# A nanobody against a bacterial four-helix bundle

The target was a four-helix bundle protein from bacteria, possibly one domain of a larger chain.

Target sequence: MATIEKFEDIKSWQKARDLCKSINTLTNKSEFARDWSLKDQIKRSSGSSMDNIAEGFDRNSTKEFRQYLFISKASTSEVKSQLYRALDQEYITKDEFNKAFVLATDVSKLIGGLLNYLKDKNIRKIN

The site combined a largely hydrophobic helical face with the loops and chain ends around it. The binder was a 112-residue nanobody, numbered here sequentially rather than by an antibody scheme.

Starting nanobody: EVQLVESGGGLVQAGGSLRLSCVASGIGANLVLVAWYRQPPGNERDWVATIFRELKDYADSVKGRFTVSRDNAKNTLYLQMNSLEPEDTATYYCWDVLRVIWGQGTLVTVSS

Modelled complex:
């Protein structure tokens, strides 16, 4: 019997979901919501961060999984950059920025750890 | 919440064999991408073996002597260690790569 493989078990996916929830809350603030362009960009980037982990996992090859994880990690970096843009426009407070930025950083670190693990069979120290 | 518990460690003479087990417990405790690591006394944790779907991979130092396997019905990861040498003395840990959780470890001592 094949193992039930669920992307919901992946820590980086779980954390990316938390990031998406945080972004959704932030983009609903009145000043942020009025900036259609940034709101659309950051919602797309955070969604891409989450969704690419799930899609890569279901692809059934390590090479493809790594490809989607790279896309997810890049999208997470876009979110981090876009949070600075929201902060500079004063759409979010320093505290709100810091909380979301920590979530995005955690997502990036978890994806990076998984990418490194899948890269080569002589596994080095886990960080 | 998923927890990992290793067992099967102990004292064995060089040339002997041990089988380590790592049992995953908790709701949804499926093992998909899991690994064995070991920490020799006074040293850092070293990778030993990985099992991912149909793929198995081993550190060069244990190839041909150690075998990783998985029993999905029991949510258990195994490490069969044959031809043990004193250099294999370490605390052995299992690690769920996707969940980012470690077991507590099981001590293996190989006497000369």
């Amino acid at each position: 019997m094949a193992t039930i493989e669920k992307f919901e078990d992946i820590k980086s996916w779980q954390k990316a979901r938390d990031l998406c929830k945080s972004i959704n809350t932030l983009t609903n603030k009145s000043e942020f919501a009025r900036d259609w362009s940034l709101k659309d960009q950051i919602k797309r980037s955070s969604g891409s961060s989450m969704d690419n982990i799930a899609e890569g996992f279901d692809r059934n090859s390590t090479k493809e999984f790594r490809q989607y994880l790279f896309i997810s990690k890049a999208s997470t970096s876009e979110v981090k950059s876009q949070l600075y843009r929201a902060l500079d426009q004063e759409y979010i407070t320093k505290d709100e920025f810091n909380k979301a930025f920590v979530l995005a950083t955690d997502v990036s670190k978890l994806i990076g750890g998984l990418l490194n693990y899948l890269k080569d069979k002589n596994i080095r120290k886990i960080n | 919440e998923v927890q990992l518990v290793e067992s099967g460690g102990g004292l064995v003479q060089a040339g002997g064999s041990l089988r380590l087990s790592c049992v995953a417990s908790g709701i949804g405790a499926n093992l998909v991408l899991v690994a064995w690591y070991r920490q020799p006394p006074g040293n850092e944790r070293d990778w030993v073996a990985t099992i991912f779907r149909e793929l198995k991979d081993y550190a060069d130092s244990v190839k041909g002597r150690f075998t990783v396997s998985r029993d999905n019905a029991k949510n258990t990861l195994y490490l069969q260690m044959n031809s043990l040498e004193p250099e294999d003395t370490a605390t052995y840990y299992c690690w769920d790569v996707l969940r980012v959780i470690w077991g507590q470890g099981t001590l293996v001592t190989v006497s000369s």

Every structure and binding outcome described here was computed, and none was measured.

At the start, the nanobody's CDR3 lay against the helices, CDR1 reached the target's N-terminal loop, and CDR2 touched target Glu5, Phe57 and Tyr117. Framework residues met the target's C-terminal tail. Each step mutated the template, meaning the best design so far, and was compared with it.

## CDR3 and the helical face

Step 1 made the CDR3 mutation Val97→Gln, and computed binding went down. Valine had packed against target Tyr117, whereas the variant could not be placed on the target with confidence. A longer, polar side chain was probably a poor substitute for a compact hydrocarbon beside that ring. The starting design remained the template.

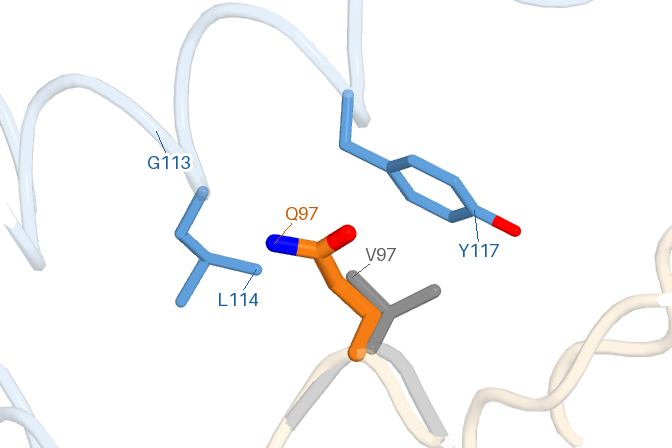
Val97→Gln beside target Gly113, Leu114 and Tyr117, with the old side chain gray, the new one orange and target residues blue. Only one of the repeated predictions is pictured each time, with dashes for its possible hydrogen bonds; some don't hold up in repeat predictions, and the text doesn't count them.

Step 2 paired Leu98→Gly with Arg99→Ser in CDR3. Computed binding fell sharply. Leu98 had rested on target Ile10, Phe57 and Leu114 and made a backbone hydrogen bond with target Lys11, while Arg99 had formed a salt bridge with target Asp9. No reliable binding mode emerged. The pair removed both hydrophobic bulk and a complementary charge, and either loss could have been responsible. Neither mutation was kept.

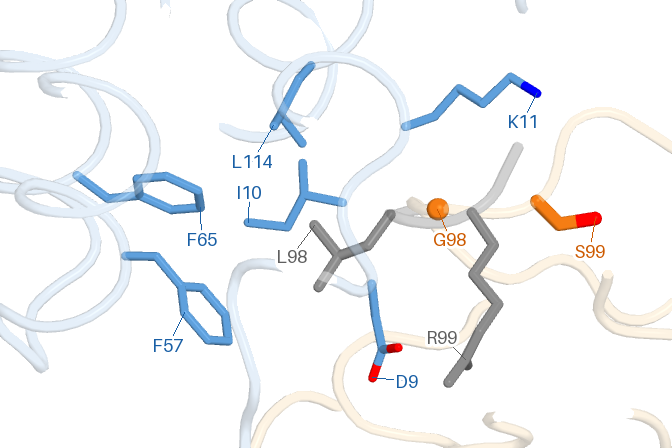
Leu98→Gly and Arg99→Ser, laid onto the earlier pose, with target Asp9, Ile10, Lys11, Phe57, Phe65 and Leu114.

In step 3, Leu33→Phe in CDR1 and Arg99→Phe sent computed binding far down. Leu33 had packed on target Tyr117, and the variant's position was uncertain. The larger ring at 33 may have crowded the helical face, and phenylalanine at 99 had no charge to offer target Asp9. The template was unchanged.

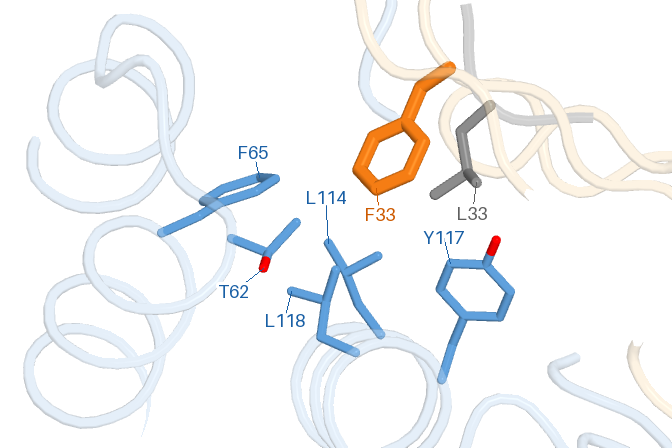
Leu33→Phe near target Thr62, Phe65, Leu114, Tyr117 and Leu118.

Step 4 combined Phe52→His and Asp57→Glu in CDR2 with Arg99→Glu, and computed binding dropped steeply. Binder Phe52 had only grazed target Thr62, Phe65 and Leu118, and binder Asp57 had brushed target Lys121 and Asn122. Again the prediction settled on no dependable complex. Repulsion between the new Glu99 and target Asp9 was a plausible cause, though the CDR2 mutations could have contributed. All three were discarded.

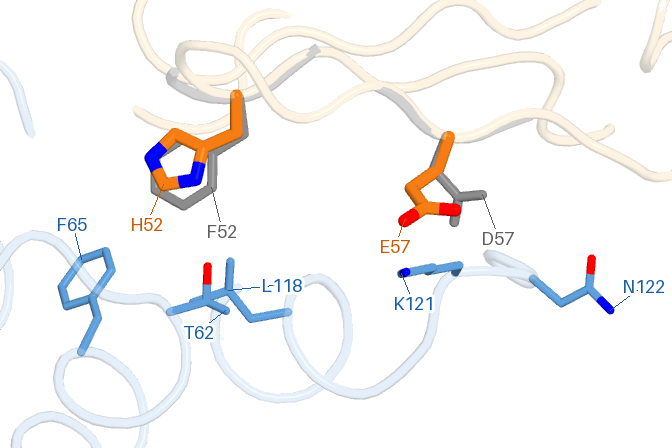
Phe52→His and Asp57→Glu, laid onto the earlier pose, with target Thr62, Phe65, Leu118, Lys121 and Asn122.

## CDR1 and the target's N-terminal loop

Step 5 introduced Gly28→Ser in CDR1 and Lys56→Phe in CDR2. Computed binding went up. Glycine had hardly reached target Asp9, but serine made a hydrogen bond with target Lys6. Its neighbours engaged too: binder Ala29 packed on target Ile4 and Lys6, and binder Asn30 made a backbone-to-backbone hydrogen bond with Ile4. Framework Asn72 lost its hydrogen bond to target Thr3.

Position 56 had no lasting target contact before or after. The contacts therefore suggested a better-seated CDR1, although the two mutations were not separated. Both entered the template.

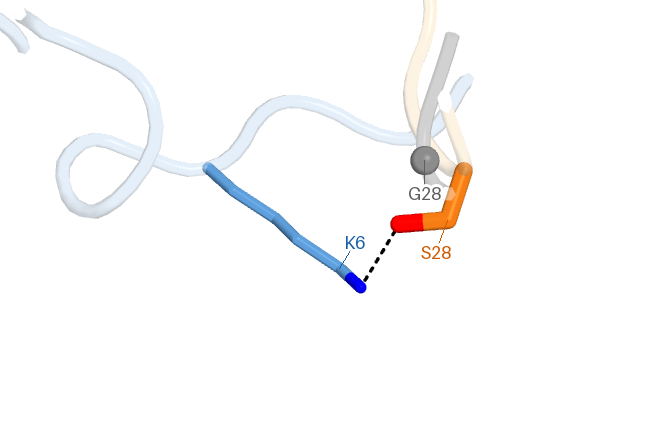
Gly28→Ser beside target Lys6.

Step 6 tried Ser28→Tyr, Leu33→Phe and Arg99→Pro, with a large fall in computed binding. The variant had no trustworthy placement. It replaced the serine bonded to target Lys6, the leucine against target Tyr117 and the arginine paired with target Asp9. Proline may also have distorted the CDR3 backbone. The causes could not be untangled, and the step 5 template stayed.

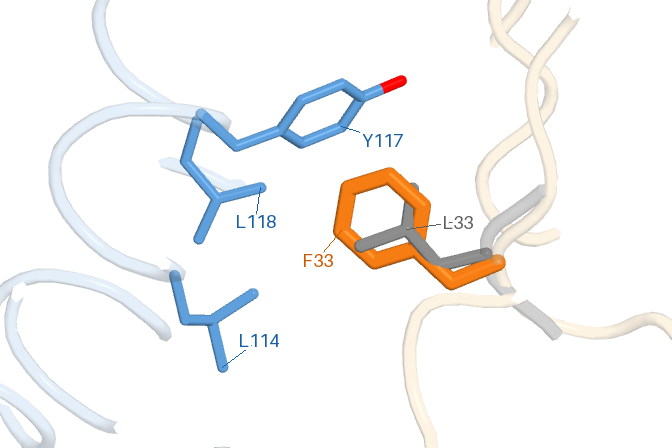
Leu33→Phe, laid onto the earlier pose, with target Leu114, Tyr117 and Leu118.

## CDR2 and the target's C-terminal tail

Step 7 was the single CDR2 mutation Asp57→Ala, which raised computed binding. Both residues packed on target Ile123, but with alanine present, binder Phe52 also packed on target Phe65 and Leu118. A methyl group presumably suited the isoleucine better than a carboxylate, which is costly to shield from water, and may have let the loop settle closer. Ala57 was carried forward.

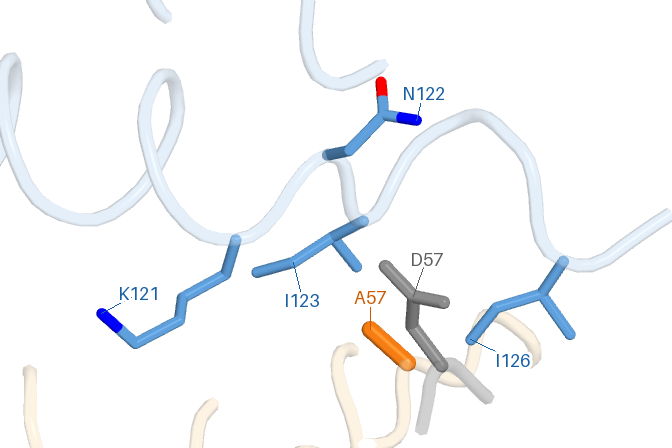
Asp57→Ala among target Lys121, Asn122, Ile123 and Ile126.

With Phe52→Tyr, Glu54→Asp and Leu55→Met in step 8, computed binding rose. Binder Glu54 had lacked a regular partner, whereas the shorter aspartate formed a salt bridge with target Lys125. Met55 kept leucine's packing on target Ile123 and Arg124 and extended it to Lys125. Framework Val68 gained a backbone hydrogen bond to target Asn127.

There were losses too. Tyr52 retained target Thr62 and Ile123 but gave up Phe65 and Leu118, and binder Thr50 no longer packed on Ile123. A firmer hold on the basic tail seemed to outweigh these, though no mutation could be credited alone. All three joined the template.

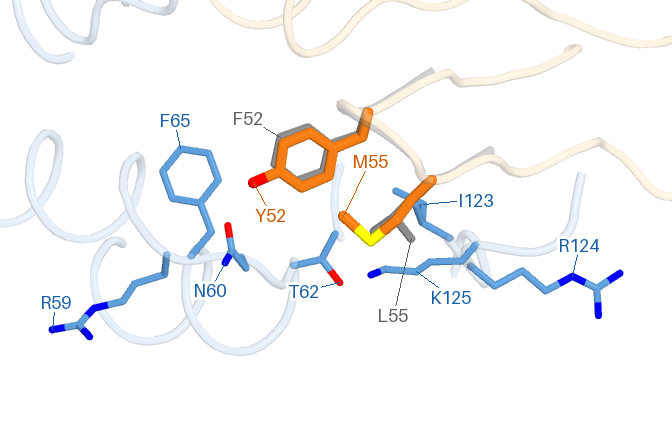
Leu55→Met and Phe52→Tyr with target Arg59, Asn60, Thr62, Phe65, Ile123, Arg124 and Lys125.

Step 9 restored three starting residues through Asp54→Glu, Met55→Leu and Ala57→Asp. Computed binding went down a long way. Glu54 made only a glancing contact with target Lys125 in place of the salt bridge, Leu55 no longer packed on that lysine, and binder Tyr58 lost its packing on target Asn127. Asp57 still touched target Ile123 and added packing and a hydrogen bond to the backbone at target Asn122, which evidently did not compensate. Because Tyr52 was still present, the result suggested that positions 54, 55 and 57 mattered as a group. The step 8 template was retained.

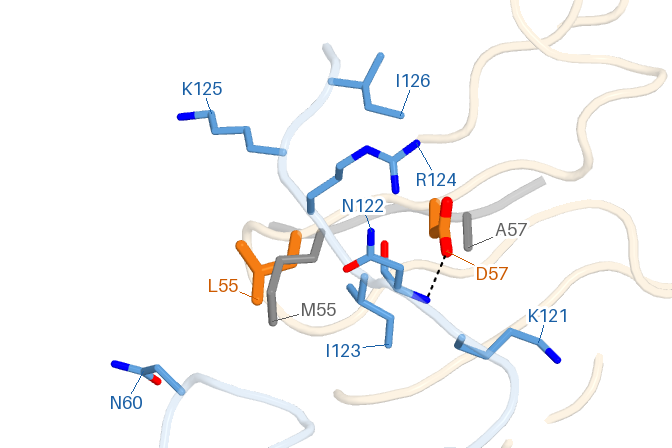
Met55→Leu and Ala57→Asp with target Asn60 and the tail from Lys121 to Ile126.

## The helical face and its flanking loops

In step 10, Leu98→Arg lowered computed binding greatly. In the template, this CDR3 leucine sat among target Ile10, Phe57, Phe65 and Leu114 and shared a backbone hydrogen bond with target Lys11. The variant bound in a different orientation, with Arg98 forming a salt bridge to target Glu55 and a hydrogen bond to target Tyr68, close to the like charge of target Arg59. The hydrophobic cluster probably could not accommodate a charged group. Leu98 stayed.

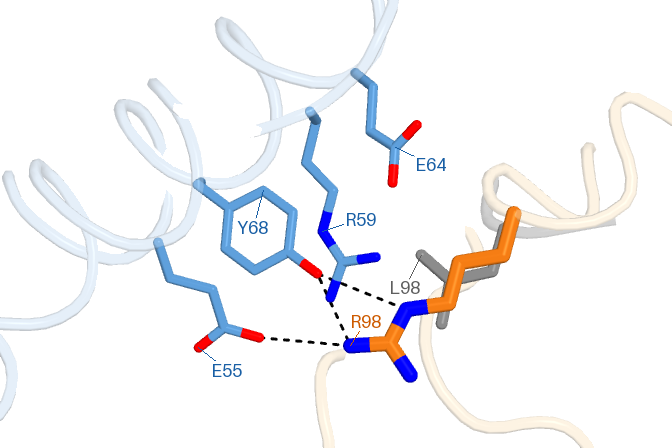
Leu98→Arg with target Glu55, Arg59, Glu64 and Tyr68, the old binder laid onto the new pose.

Step 11 brought together Asn30→Gly, Asp54→Glu and Ala57→Asp, and computed binding declined heavily. Gly30 preserved the backbone hydrogen bond with target Ile4 but lost asparagine's packing on target Thr3 and Ile4. Glu54 again gave up the salt bridge to target Lys125, and binder Tyr58 and Val68 both let go of target Asn127.

The variant did gain contacts. Asp57 bonded to the backbone of target Asn122 and formed a salt bridge with target Arg124, binder Phe56 packed on target Ile126, and framework Arg70 and Asn72 made hydrogen bonds to target Thr3 and Met1, respectively. As in step 9, extra polar contacts apparently did not make up for a rearranged hold on the tail. The variant was set aside.

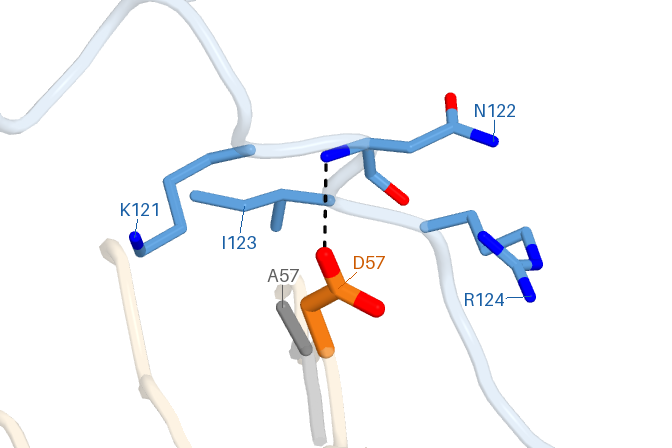
Ala57→Asp with target Lys121, Asn122, Ile123 and Arg124.

Step 12 made Val32→Lys in CDR1 and Arg53→Gly in CDR2. The result was a steep drop in computed binding. Lys32 packed on target Glu5 and Phe57, as valine had. Gly53, however, kept none of arginine's contacts: the packing and salt bridge with target Glu5, and hydrogen bonds to the backbone of target Phe57 and Arg59. CDR1 loosened too, as binder Ser28 and Ala29 lost target Lys6 and Asn30 lost its backbone bond with target Ile4. Neither mutation was adopted.

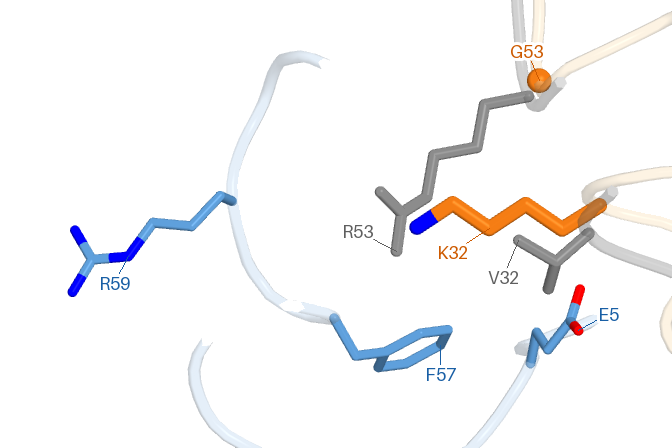
Val32→Lys and Arg53→Gly with target Glu5, Phe57 and Arg59.

Step 13 tested Arg53→Ile alone, and computed binding went down substantially. Isoleucine packed on target Asn60 but could supply neither the salt bridge nor the hydrogen bonds. The same CDR1 contacts disappeared as in step 12, and a new salt bridge from binder Arg99 to target Glu5 did not rescue the design. Arg53 seemed to tie two parts of the target together and help seat CDR1, so the template kept it.

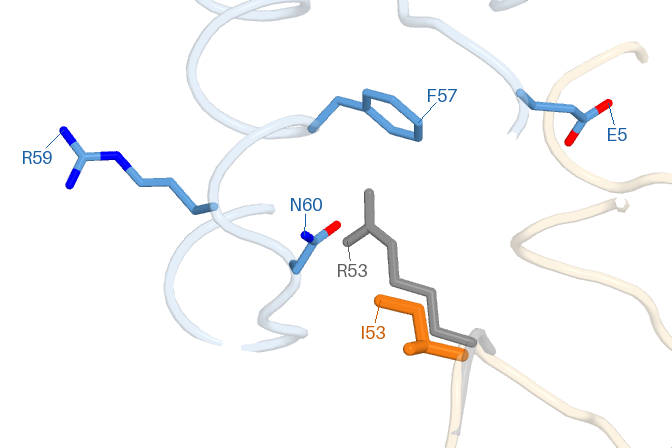
Arg53→Ile with target Glu5, Phe57, Arg59 and Asn60.

Step 14, Leu98→Lys, reduced computed binding. As with arginine, the nanobody shifted and position 98 left the hydrophobic cluster. Lysine made a salt bridge with target Glu64 and a hydrogen bond with target Tyr68, while lying near the positive target Arg59. For both basic residues, new polar partners appeared to be a poor exchange for leucine's packing. The template stood.

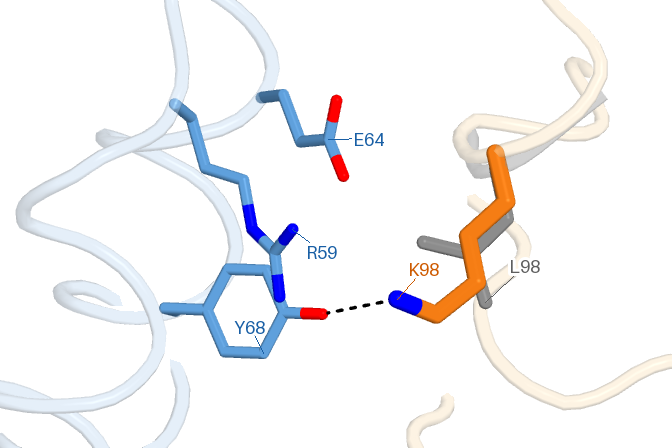
Leu98→Lys with target Arg59, Glu64 and Tyr68, the old binder laid onto the new pose.

Under Ala29→Val and Asp54→Glu in step 15, computed binding fell far below the template's. Ala29 had packed on target Ile4 and Lys6, and Asp54 had paired with target Lys125. The variant's binding mode was unresolved. Valine may have been too bulky against the N-terminal loop, and glutamate had failed to hold that salt bridge in earlier designs. Both were dropped.

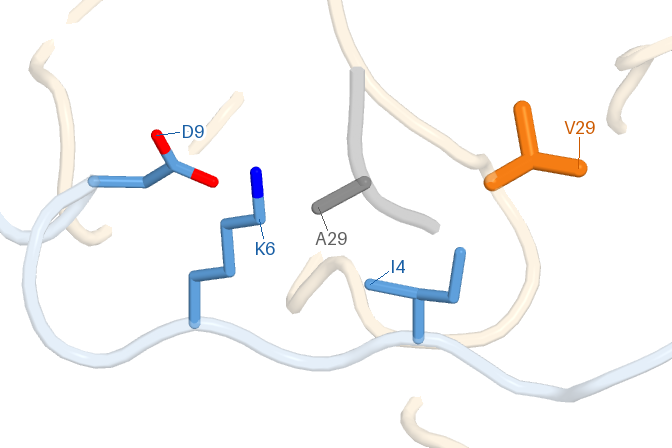
Ala29→Val, laid onto the earlier pose, with target Ile4, Lys6 and Asp9.

Step 16 made the CDR3 mutation Val97→Leu, and computed binding went down sharply. Leucine packed on target Tyr117 just as valine had, and the only contact lost was between binder Asn30 and target Thr3. The contacts did not explain so large a fall. Since glutamine had also fared poorly, the position may have needed valine's short, β-branched shape. Val97 remained.

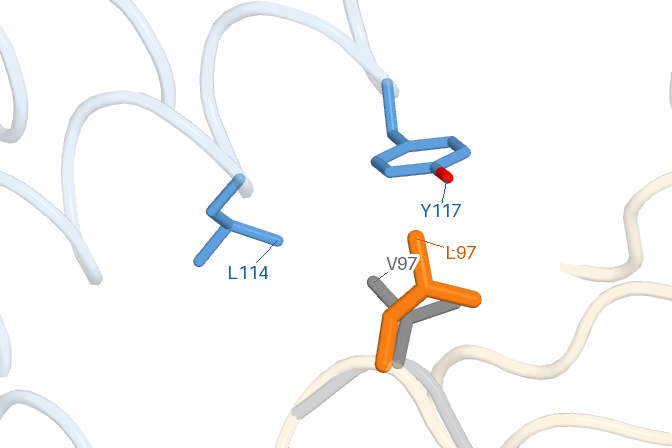
Val97→Leu beside target Leu114 and Tyr117.

## The whole interface

The best design was the step 8 template, carrying Gly28→Ser, Phe52→Tyr, Glu54→Asp, Leu55→Met, Lys56→Phe and Asp57→Ala. Its computed binding was far above the starting design's, and its interface was predicted with confidence.

Final nanobody: EVQLVESGGGLVQAGGSLRLSCVASGISANLVLVAWYRQPPGNERDWVATIYRDMFAYADSVKGRFTVSRDNAKNTLYLQMNSLEPEDTATYYCWDVLRVIWGQGTLVTVSS

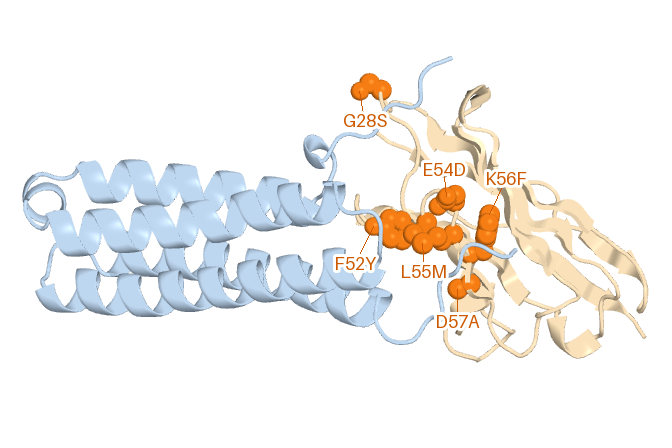
The final complex, with the target pale blue, the binder pale orange and side chains that differ from the start shown as orange spheres.

On the helical face, the predictions favored hydrophobic side chains of the right size: binder Leu98 among target Ile10, Phe57, Phe65 and Leu114, and binder Val97 against target Tyr117. They also favored binder Arg53, which linked target Glu5 to the backbone at Phe57 and Arg59. Single mutations supported all three. Leu33 against target Tyr117 and Arg99 opposite target Asp9 also appeared worth keeping, though they were only changed in combination.

At the target's N-terminal loop, the favored CDR1 had small residues, Ser28 and Ala29, followed by Asn30. Along the target's tail, the favored CDR2 had a small nonpolar Ala57 against Ile123, a short acidic Asp54 paired with Lys125, and a flexible Met55 spanning Ile123 to Lys125. Binder Phe56 and Tyr58 extended that contact to target Asn127.

The predictions disfavored positive charge at binder position 98, longer side chains at 97, loss of the arginine at 53 and aspartate at 57. Variants that lengthened Asp54 to glutamate or replaced Arg99 also fared poorly, always alongside other mutations.